The target is a MaoC-like domain-containing protein.

Target sequence: MKFNEFFVGQRFETDSIKVTKEKIMEFASEFDPQYMHLDEKKTQEGMFGGIIASGIQTLALTFKLWVEYGLYGEDVVAGTAMDNIRFIKPVYPDDELHVVVEVISLEDNRKNTGIVTVNLSTFNHTTQKVFEGNLSVIIKK

Starting binder sequence: SFLKELIKKMLEEMEEKEFESVAELTAMQKEISEKIKEAGSPELERELSKIIKKKFKELKARNR

Here is the predicted structure of the unmutated complex.
Amino acid sequence: MKFNEFFVGQRFETDSIKVTKEKIMEFASEFDPQYMHLDEKKTQEGMFGGIIASGIQTLALTFKLWVEYGLYGEDVVAGTAMDNIRFIKPVYPDDELHVVVEVISLEDNRKNTGIVTVNLSTFNHTTQKVFEGNLSVIIKK
Amino acid sequence: SFLKELIKKMLEEMEEKEFESVAELTAMQKEISEKIKEAGSPELERELSKIIKKKFKELKARNR
Repeated sequence: MKFNEFFVGQRFETDSIKVTKEKIMEFASEFDPQYMHLDEKKTQEGMFGGIIASGIQTLALTFKLWVEYGLYGEDVVAGTAMDNIRFIKPVYPDDELHVVVEVISLEDNRKNTGIVTVNLSTFNHTTQKVFEGNLSVIIKK
Repeated sequence: SFLKELIKKMLEEMEEKEFESVAELTAMQKEISEKIKEAGSPELERELSKIIKKKFKELKARNR
């Protein structure tokens, strides 16, 4: 999808992905080895009542779901920033996540490319928002 | 309301339409999205998004 095909307020919804406990613990053991993601006994007695996913994993899954939508394709040049990242609610084992994507700004200051910024809002299967962040990418015209 | 009924008819036509390009799809998305914003209907916005996903997948599969 070319830069000139985006418009502010344009909205997309991704497919869903199920977040398994196995994947939560696998991600955490490599990238976020904190007890709330790995220690089932300790977390059952704690604030969350069980294992929760790393916020970094939720960010990665959000990005993956948007990339898999396939809208940018070969027209993407590079990602430039992620901004205003918020971890809003815990993500539990067996939660199903999907992303609502909205174009929030377009920068048209180059001859052959522009910058598209989208808001990525991630929701679970009960329509609660669990994550939010903005993604800016350079797209071919 | 008249506006919401018009939008629902446009969505039905969009769902049945076979798009030739991403540009054609996004142009129709823009037209309908502007009317949905005027109506203030989050439900219709979600319906549009579902149709867009379906039509984009169809278009990509045909043009691979």

All structures and all changes in binding described here come from prediction, not from experiment.

## Step 1: Ala23Thr/Gln29Ile/Lys30Leu/Ser49Tyr

The starting design is the first reference, the design against which a variant is judged. Its Ala23 lies against target Glu5, and its Lys30 against Phe7. Binder Gln29 touches Phe7 and hydrogen-bonds to Gln10 and the Arg11 backbone, while Ser49 hydrogen-bonds to Arg11 and touches Glu13.

With all four replaced, the variant scores far below the reference and is set aside. It cannot be placed reliably on the target, and no single mutation can be blamed.

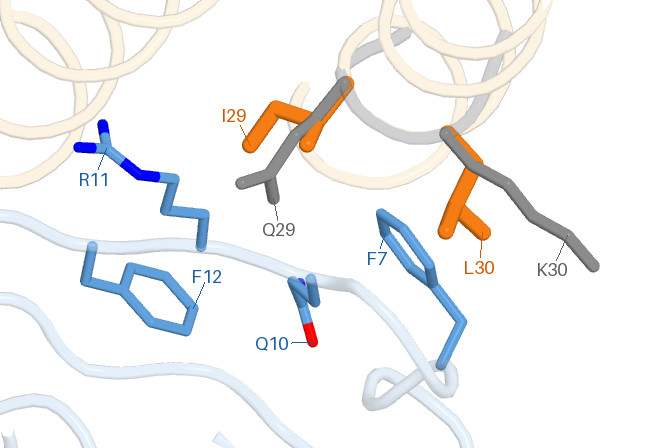
Gln29Ile/Lys30Leu laid onto the reference pose, with old side chains gray, new ones orange, and target Phe7, Gln10, Arg11 and Phe12 blue. Dashes in these pictures mark polar contacts in a single prediction; the text goes by what most predictions agree on, which may be fewer bonds.

## Step 2: Gln29Phe/Glu45Tyr/Ile52Tyr

Aromatic rings replace the binder's hydrogen-bonding Gln29, its Glu45, which rests on target Arg11, and its Ile52, which rests on target Phe12. The result is expected to be a much weaker binder. No dependable model of the complex emerges, although crowding along the target's strand is a plausible cause.

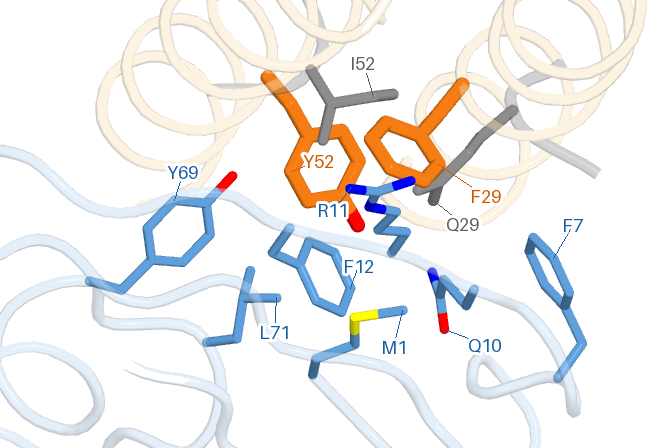
Gln29Phe/Ile52Tyr near target Phe7, Gln10, Arg11 and Phe12.

## Step 3: Gln29Trp

Here only binder Gln29 changes, the residue that meets target Phe7, Gln10 and the Arg11 backbone. Tryptophan is expected to hurt severely, and the binding mode becomes uncertain. A glutamine amide can both donate and accept hydrogen bonds in little space, which a bulky indole probably cannot imitate. Losing it may also have contributed in steps 1 and 2.

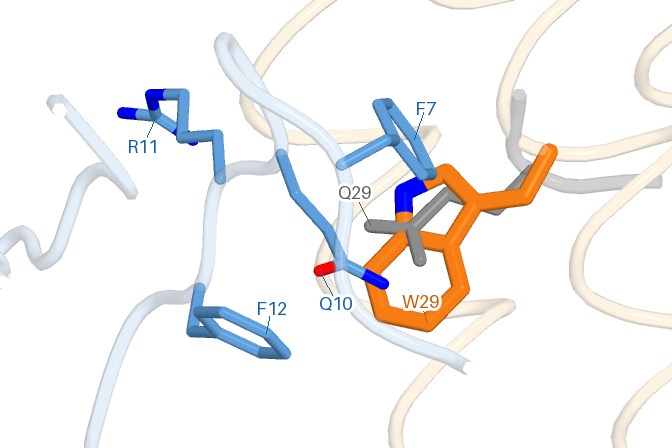
Gln29Trp with target Phe7, Gln10, Arg11 and Phe12.

## Step 4: Ser49Trp

Ser49, in the binder's third helix, hydrogen-bonds to target Arg11 and touches Glu13. Its tryptophan variant scores below the reference. The ring spreads over target Arg11, Glu13 and Val100, and binder Glu45 gains a salt bridge to Arg11, but the serine's hydrogen bond disappears. Binder Ser33 also leaves target Phe7, and Phe56 leaves Tyr69, suggesting that the extra bulk disturbs the fit elsewhere.

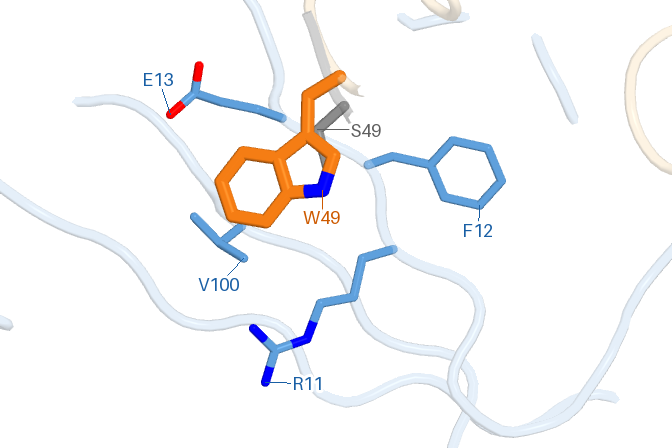
Ser49Trp beside target Arg11, Phe12, Glu13 and Val100.

## Step 5: Lys53Thr

Binder Lys53 forms a salt bridge with target Asp15 and lies along Tyr69. Shortening it to threonine is expected to hurt. Thr53 still touches Tyr69 and hydrogen-bonds to both that residue and the Glu13 backbone, while binder Phe56 loses contact with Tyr69. The new neutral bonds apparently do not repay the lost charge pair and packing.

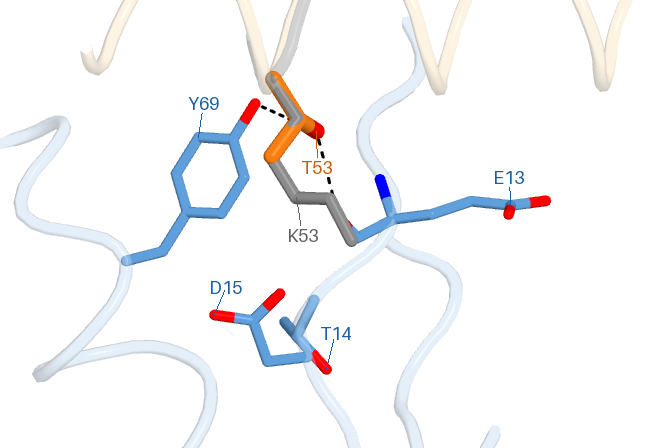
Lys53Thr with target Glu13, Thr14, Asp15 and Tyr69.

## Step 6: Ala23Gly/Arg46Tyr/Phe56Leu/Lys60His

In the reference, Ala23 touches target Glu5, and Arg46 only grazes Arg11 and Glu13. Binder Phe56 covers target Tyr69, Gly70 and Leu71, and Lys60 hydrogen-bonds to the Tyr69 backbone. The combined variant is expected to be a weaker binder.

The Gly23 backbone now bonds to target Glu5, Tyr46 meets Glu13, Leu56 retains Tyr69 and Leu71, and His60 touches Gly70. Hydrogen bonds from binder positions 49 and 60 are lost, which may account for the decline, but the mutations cannot be separated.

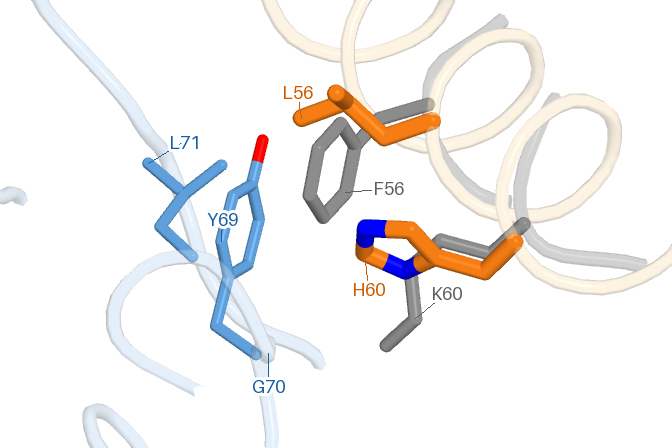
Phe56Leu/Lys60His next to target Tyr69, Gly70 and Leu71.

## Step 7: Thr26Lys/Glu45Asp/Phe56Trp

These mutations alter binder Thr26, on target Met1, Glu45, on target Arg11, and Phe56, on the target's Tyr69 to Leu71 stretch. Together they score far below the reference, with no trustworthy placement of the binder. A charge beside nonpolar Met1 or an oversized ring at position 56 could each be responsible.

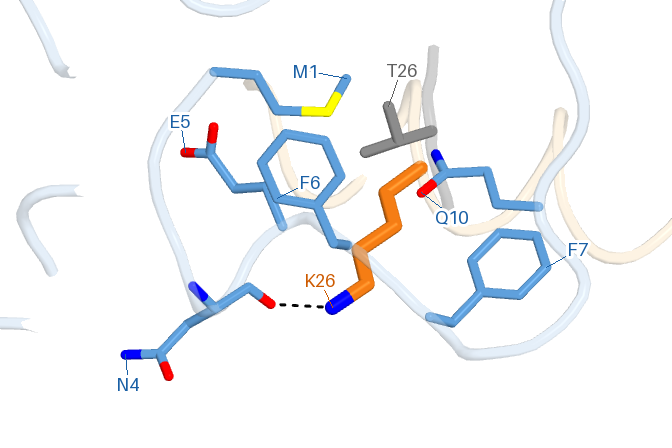
Thr26Lys among target Met1, Glu5, Phe7 and Gln10.

## Step 8: Phe56Asp

Aspartate takes the place of the binder ring that covers target Tyr69, Gly70 and Leu71. This mutation alone is expected to hurt greatly. The complex is too uncertain for contacts to be read, but a carboxylate is probably costly to bury beside nonpolar side chains and backbone carbonyls.

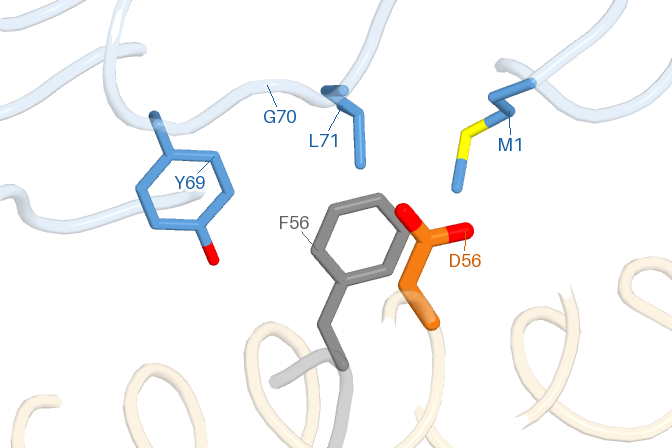
Phe56Asp with target Met1, Tyr69, Gly70 and Leu71.

## Step 9: Ala23His/Thr26Trp/Ser49Trp

Three small binder residues become rings: Ala23 by target Glu5, Thr26 by Met1, and Ser49 by Arg11 and Glu13. A much weaker binder is expected, and no clear binding mode is found. Ser49Trp alone costs less in step 4, so one or both mutations in the second helix likely add to the penalty.

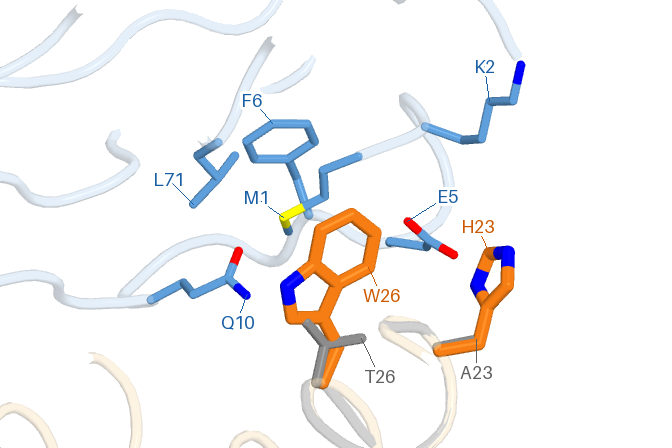
Ala23His/Thr26Trp laid onto the reference pose, near target Met1, Lys2 and Glu5.

## Step 10: Thr26Met

Thr26, in the binder's second helix, rests against target Met1. With methionine here, the design scores above the reference and replaces it. Met26 keeps the Met1 contact and also reaches target Phe12. A long, flexible, uncharged side chain seems to suit this nonpolar patch better than a short, branched one.

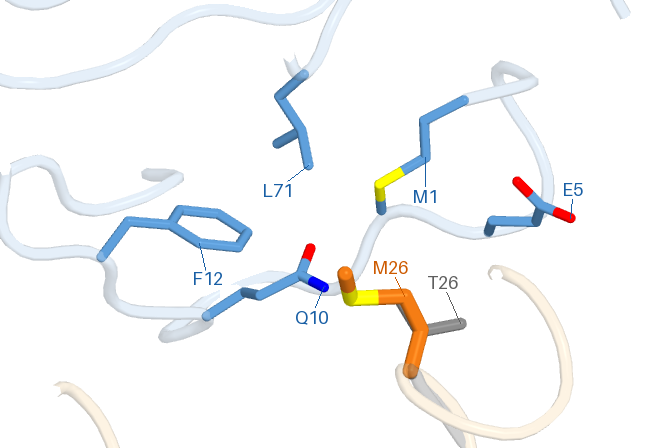
Thr26Met with target Met1, Phe12 and Leu71.

## Step 11: Phe56Asn

Binder Phe56, still lying over target Tyr69, Gly70 and Leu71, becomes asparagine. The variant scores about level with the reference, so phenylalanine stays. Asn56 trades the packing for a hydrogen bond to the Tyr69 backbone, and binder Lys53 gains contact with target Thr14. Since asparagine and aspartate are similar in size, the penalty in step 8 probably stems from the carboxylate more than from the missing ring.

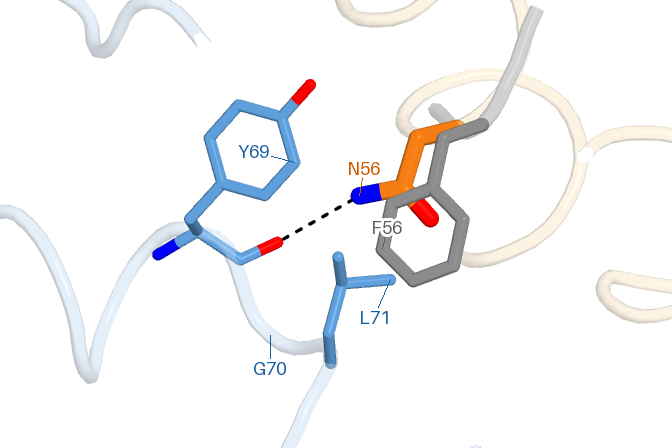
Phe56Asn beside target Tyr69, Gly70 and Leu71.

## Step 12: Glu45Asn

Binder Glu45 leans on target Arg11 without a steady salt bridge. Asparagine is expected to help, and it joins Met26 in the reference.

Asn45 touches the same arginine, and the differences lie elsewhere. Binder Arg46 gains a hydrogen bond to target Ser16, Ser49 reaches Phe12, and Val22 moves from Met1 to Glu5. Meanwhile, binder Met26 and Gln29 lose target Phe12 and Phe7, respectively. The helices may settle differently, but these contacts do not clearly explain the gain.

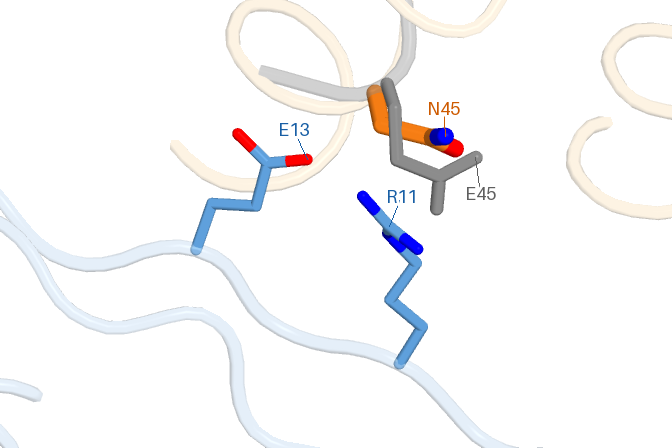
Glu45Asn near target Arg11 and Glu13, with the old binder laid onto the new pose.

## Step 13: Ser33Tyr/Ser49Thr/Ile52Val

In the current reference, Ser33 has no lasting target contact, and Ile52 sits on target Phe12. Binder Ser49 touches target Phe12, Glu13 and Tyr69, with hydrogen bonds to the Glu13 backbone and, through its own backbone, to Tyr69. The triple mutant is expected to be a stronger binder and becomes the reference.

Tyr33 lies on target Phe7 and Gly9, Thr49 hydrogen-bonds to Arg11 while spanning Arg11 to Glu13, and Val52 keeps Phe12. Binder Val22 returns to Met1, Ala23 to Glu5 and Met26 to Phe12, whereas Asn45 loses Arg11 and Arg46 loses Ser16. Added aromatic packing and a closer fit to the strand may both contribute, though neither is tested alone.

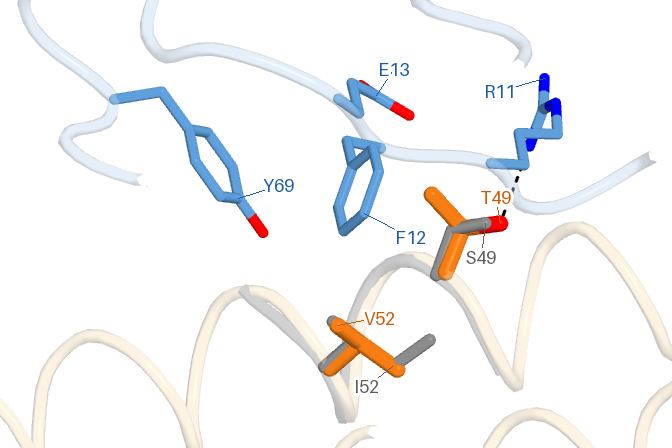
Ser49Thr/Ile52Val with target Arg11, Phe12, Glu13 and Tyr69, the old binder laid onto the new pose.

## Step 14: Thr49Ile

Binder Thr49 lies across target Arg11, Phe12 and Glu13 and hydrogen-bonds to Arg11. The isoleucine variant scores below the reference. Ile49 still touches Arg11 and Glu13 but loses both the hydrogen bond and Phe12. Taken with step 4, this suggests that a small hydroxyl-bearing residue fits the strand better than a larger nonpolar one.

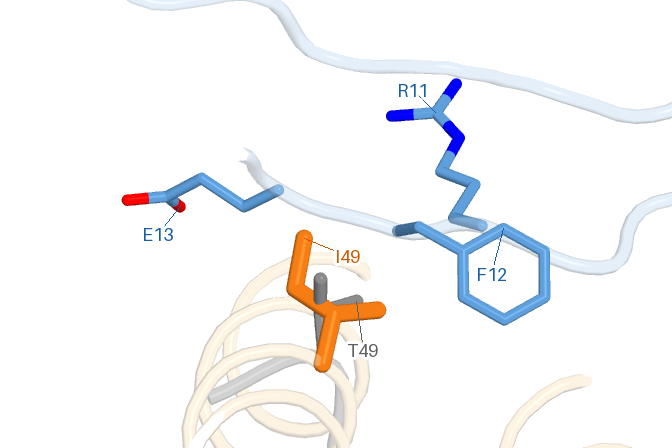
Thr49Ile against target Arg11, Phe12 and Glu13.

## Step 15: Val52Ala/Lys53Thr/Lys57Asp

Binder Val52 touches target Phe12, and both lysines form salt bridges with target Asp15. Lys53 also meets Tyr69 and hydrogen-bonds to the Thr14 backbone. Changing all three is expected to hurt badly, and the binder has no reliable position. A likely cause is that Asp15 loses its positive partners and faces a like charge, although reduced packing on Phe12 may matter too.

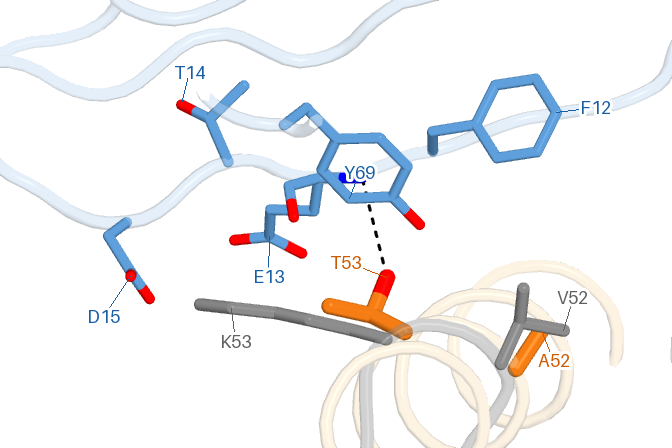
Val52Ala/Lys53Thr near target Phe12, Thr14, Asp15 and Tyr69.

## Step 16: Lys8Arg/Thr49Ile/Phe56His

Binder Lys8, in the first helix, has no lasting contact with the target, while Thr49 lies on target Arg11 to Glu13 and Phe56 on Tyr69 to Leu71. This variant is expected to be a weaker binder.

Arg8 remains unengaged, and Ile49 again lacks the Arg11 hydrogen bond and the Phe12 contact. His56 touches target Tyr69 and Leu71 and bonds to the Tyr69 backbone, and binder Ala23 leaves Glu5. Given step 14, Thr49Ile may be enough to explain the decline.

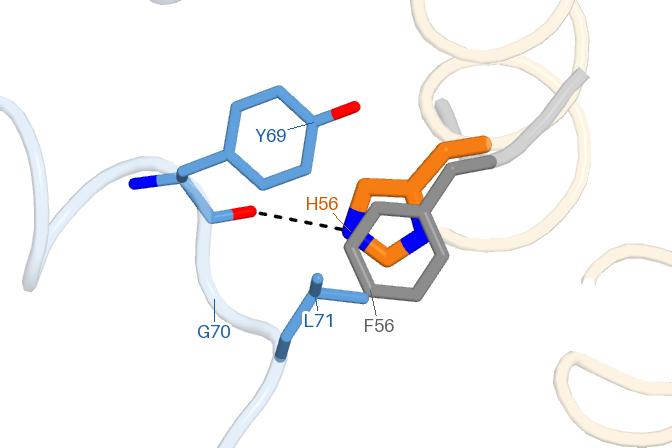
Phe56His with target Tyr69, Gly70 and Leu71.

## Step 17: Leu6Lys

Leu6, also in the binder's first helix, makes no persistent contact with the target. Lysine is expected to make little difference and is not retained. Lys6 likewise finds no partner, as befits a position outside the interface, and the accompanying loss of contact between binder Lys53 and target Tyr69 appears harmless.

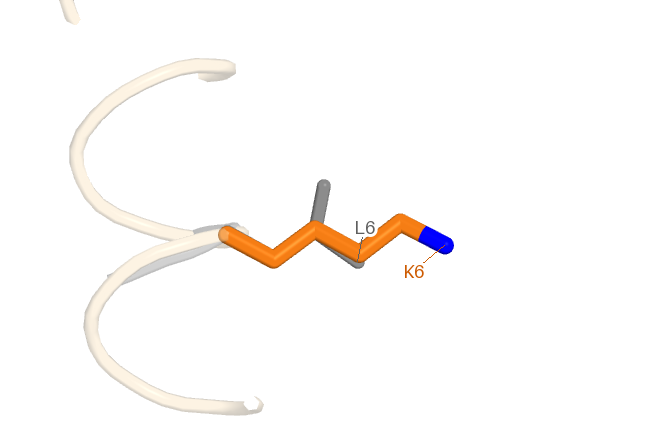
Leu6Lys, with no target residue near enough to be drawn.

## Step 18: Thr49Tyr/Lys53Glu/Phe56Ile

Three residues of the binder's third helix change: Thr49 on the target's strand, Lys53 paired with target Asp15, and Phe56 over target Tyr69 to Leu71. The variant scores far below the reference and yields no credible complex. Bulk at position 49 and repulsion between Glu53 and Asp15 would both agree with earlier steps, but their shares are unknown.

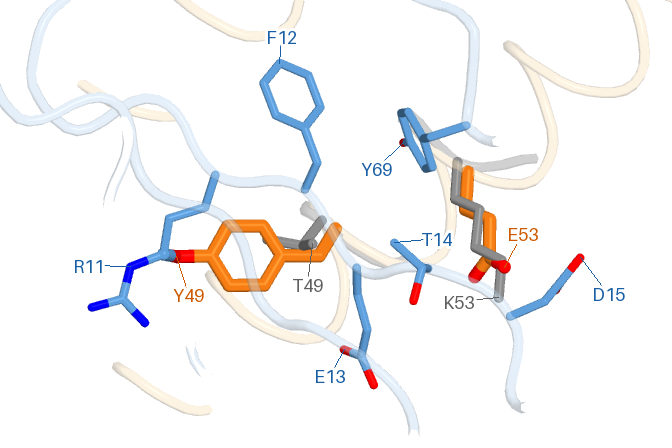
Thr49Tyr/Lys53Glu along target Arg11 to Asp15, with Tyr69.

## Step 19: Phe2Met/Ala23Ser/Pro42Glu/Glu47Arg

Of these binder residues, only Ala23 has a steady target contact, with Glu5. Phe2 belongs to the first helix, and Pro42 and Glu47 to the third. The combination is expected to help and is carried forward.

Ser23 hydrogen-bonds to target Glu5, Glu42 forms a salt bridge with target Arg11, and the unchanged binder Lys50 gains one with target Glu13. Met2 and Arg47 make no lasting contact. The new polar pairs plausibly outweigh the loss of Thr49's hydrogen bond to Arg11 and Lys53's contact with Tyr69, though no one mutation can be credited.

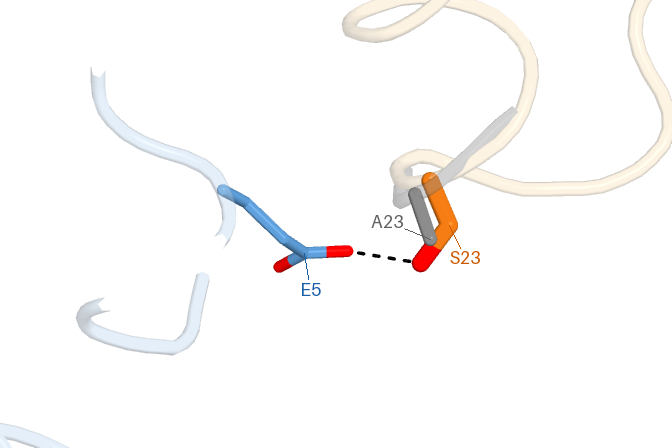
Ala23Ser beside target Glu5.

## The resulting design and what the target favors

The best design is that of step 19, which is expected to be a much stronger binder than the starting one. It carries Phe2Met/Ala23Ser/Thr26Met/Ser33Tyr/Pro42Glu/Glu45Asn/Glu47Arg/Ser49Thr/Ile52Val, and its interface is predicted with confidence.

Final binder sequence: SMLKELIKKMLEEMEEKEFESVSELMAMQKEIYEKIKEAGSEELNRRLTKIVKKKFKELKARNR

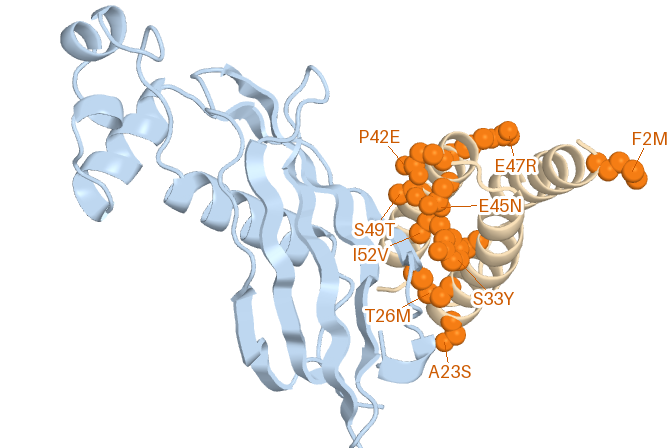
The final complex, with the target pale blue, the binder pale orange, and side chains that differ from the start as orange spheres.

The predictions favor a binder whose second and third helices cover the target's Gly9 to Glu13 strand and the loops nearby. On the second helix, they favor a flexible nonpolar residue at position 26, against target Met1 and Phe12, and glutamine at 29, bonded to Gln10 and the Arg11 backbone. Serine at 23, for target Glu5, and tyrosine at 33, for Phe7, are supported only as members of successful combinations.

On the third helix, the predictions favor serine or threonine at 49, where small size may matter more than the hydrogen bond, and an aliphatic residue at 52 over target Phe12. Complementary charges surround these: binder Lys53 and Lys57 pair with target Asp15, Lys50 with Glu13, and Glu42 with Arg11. Position 56 accepts either phenylalanine, covering target Tyr69 to Leu71, or asparagine, bonding to the backbone there.

The changes to avoid, according to the predictions, are a bulky ring in place of binder Gln29, large or purely nonpolar residues at 49, a negative charge at 56, and removal of the positive charge facing target Asp15.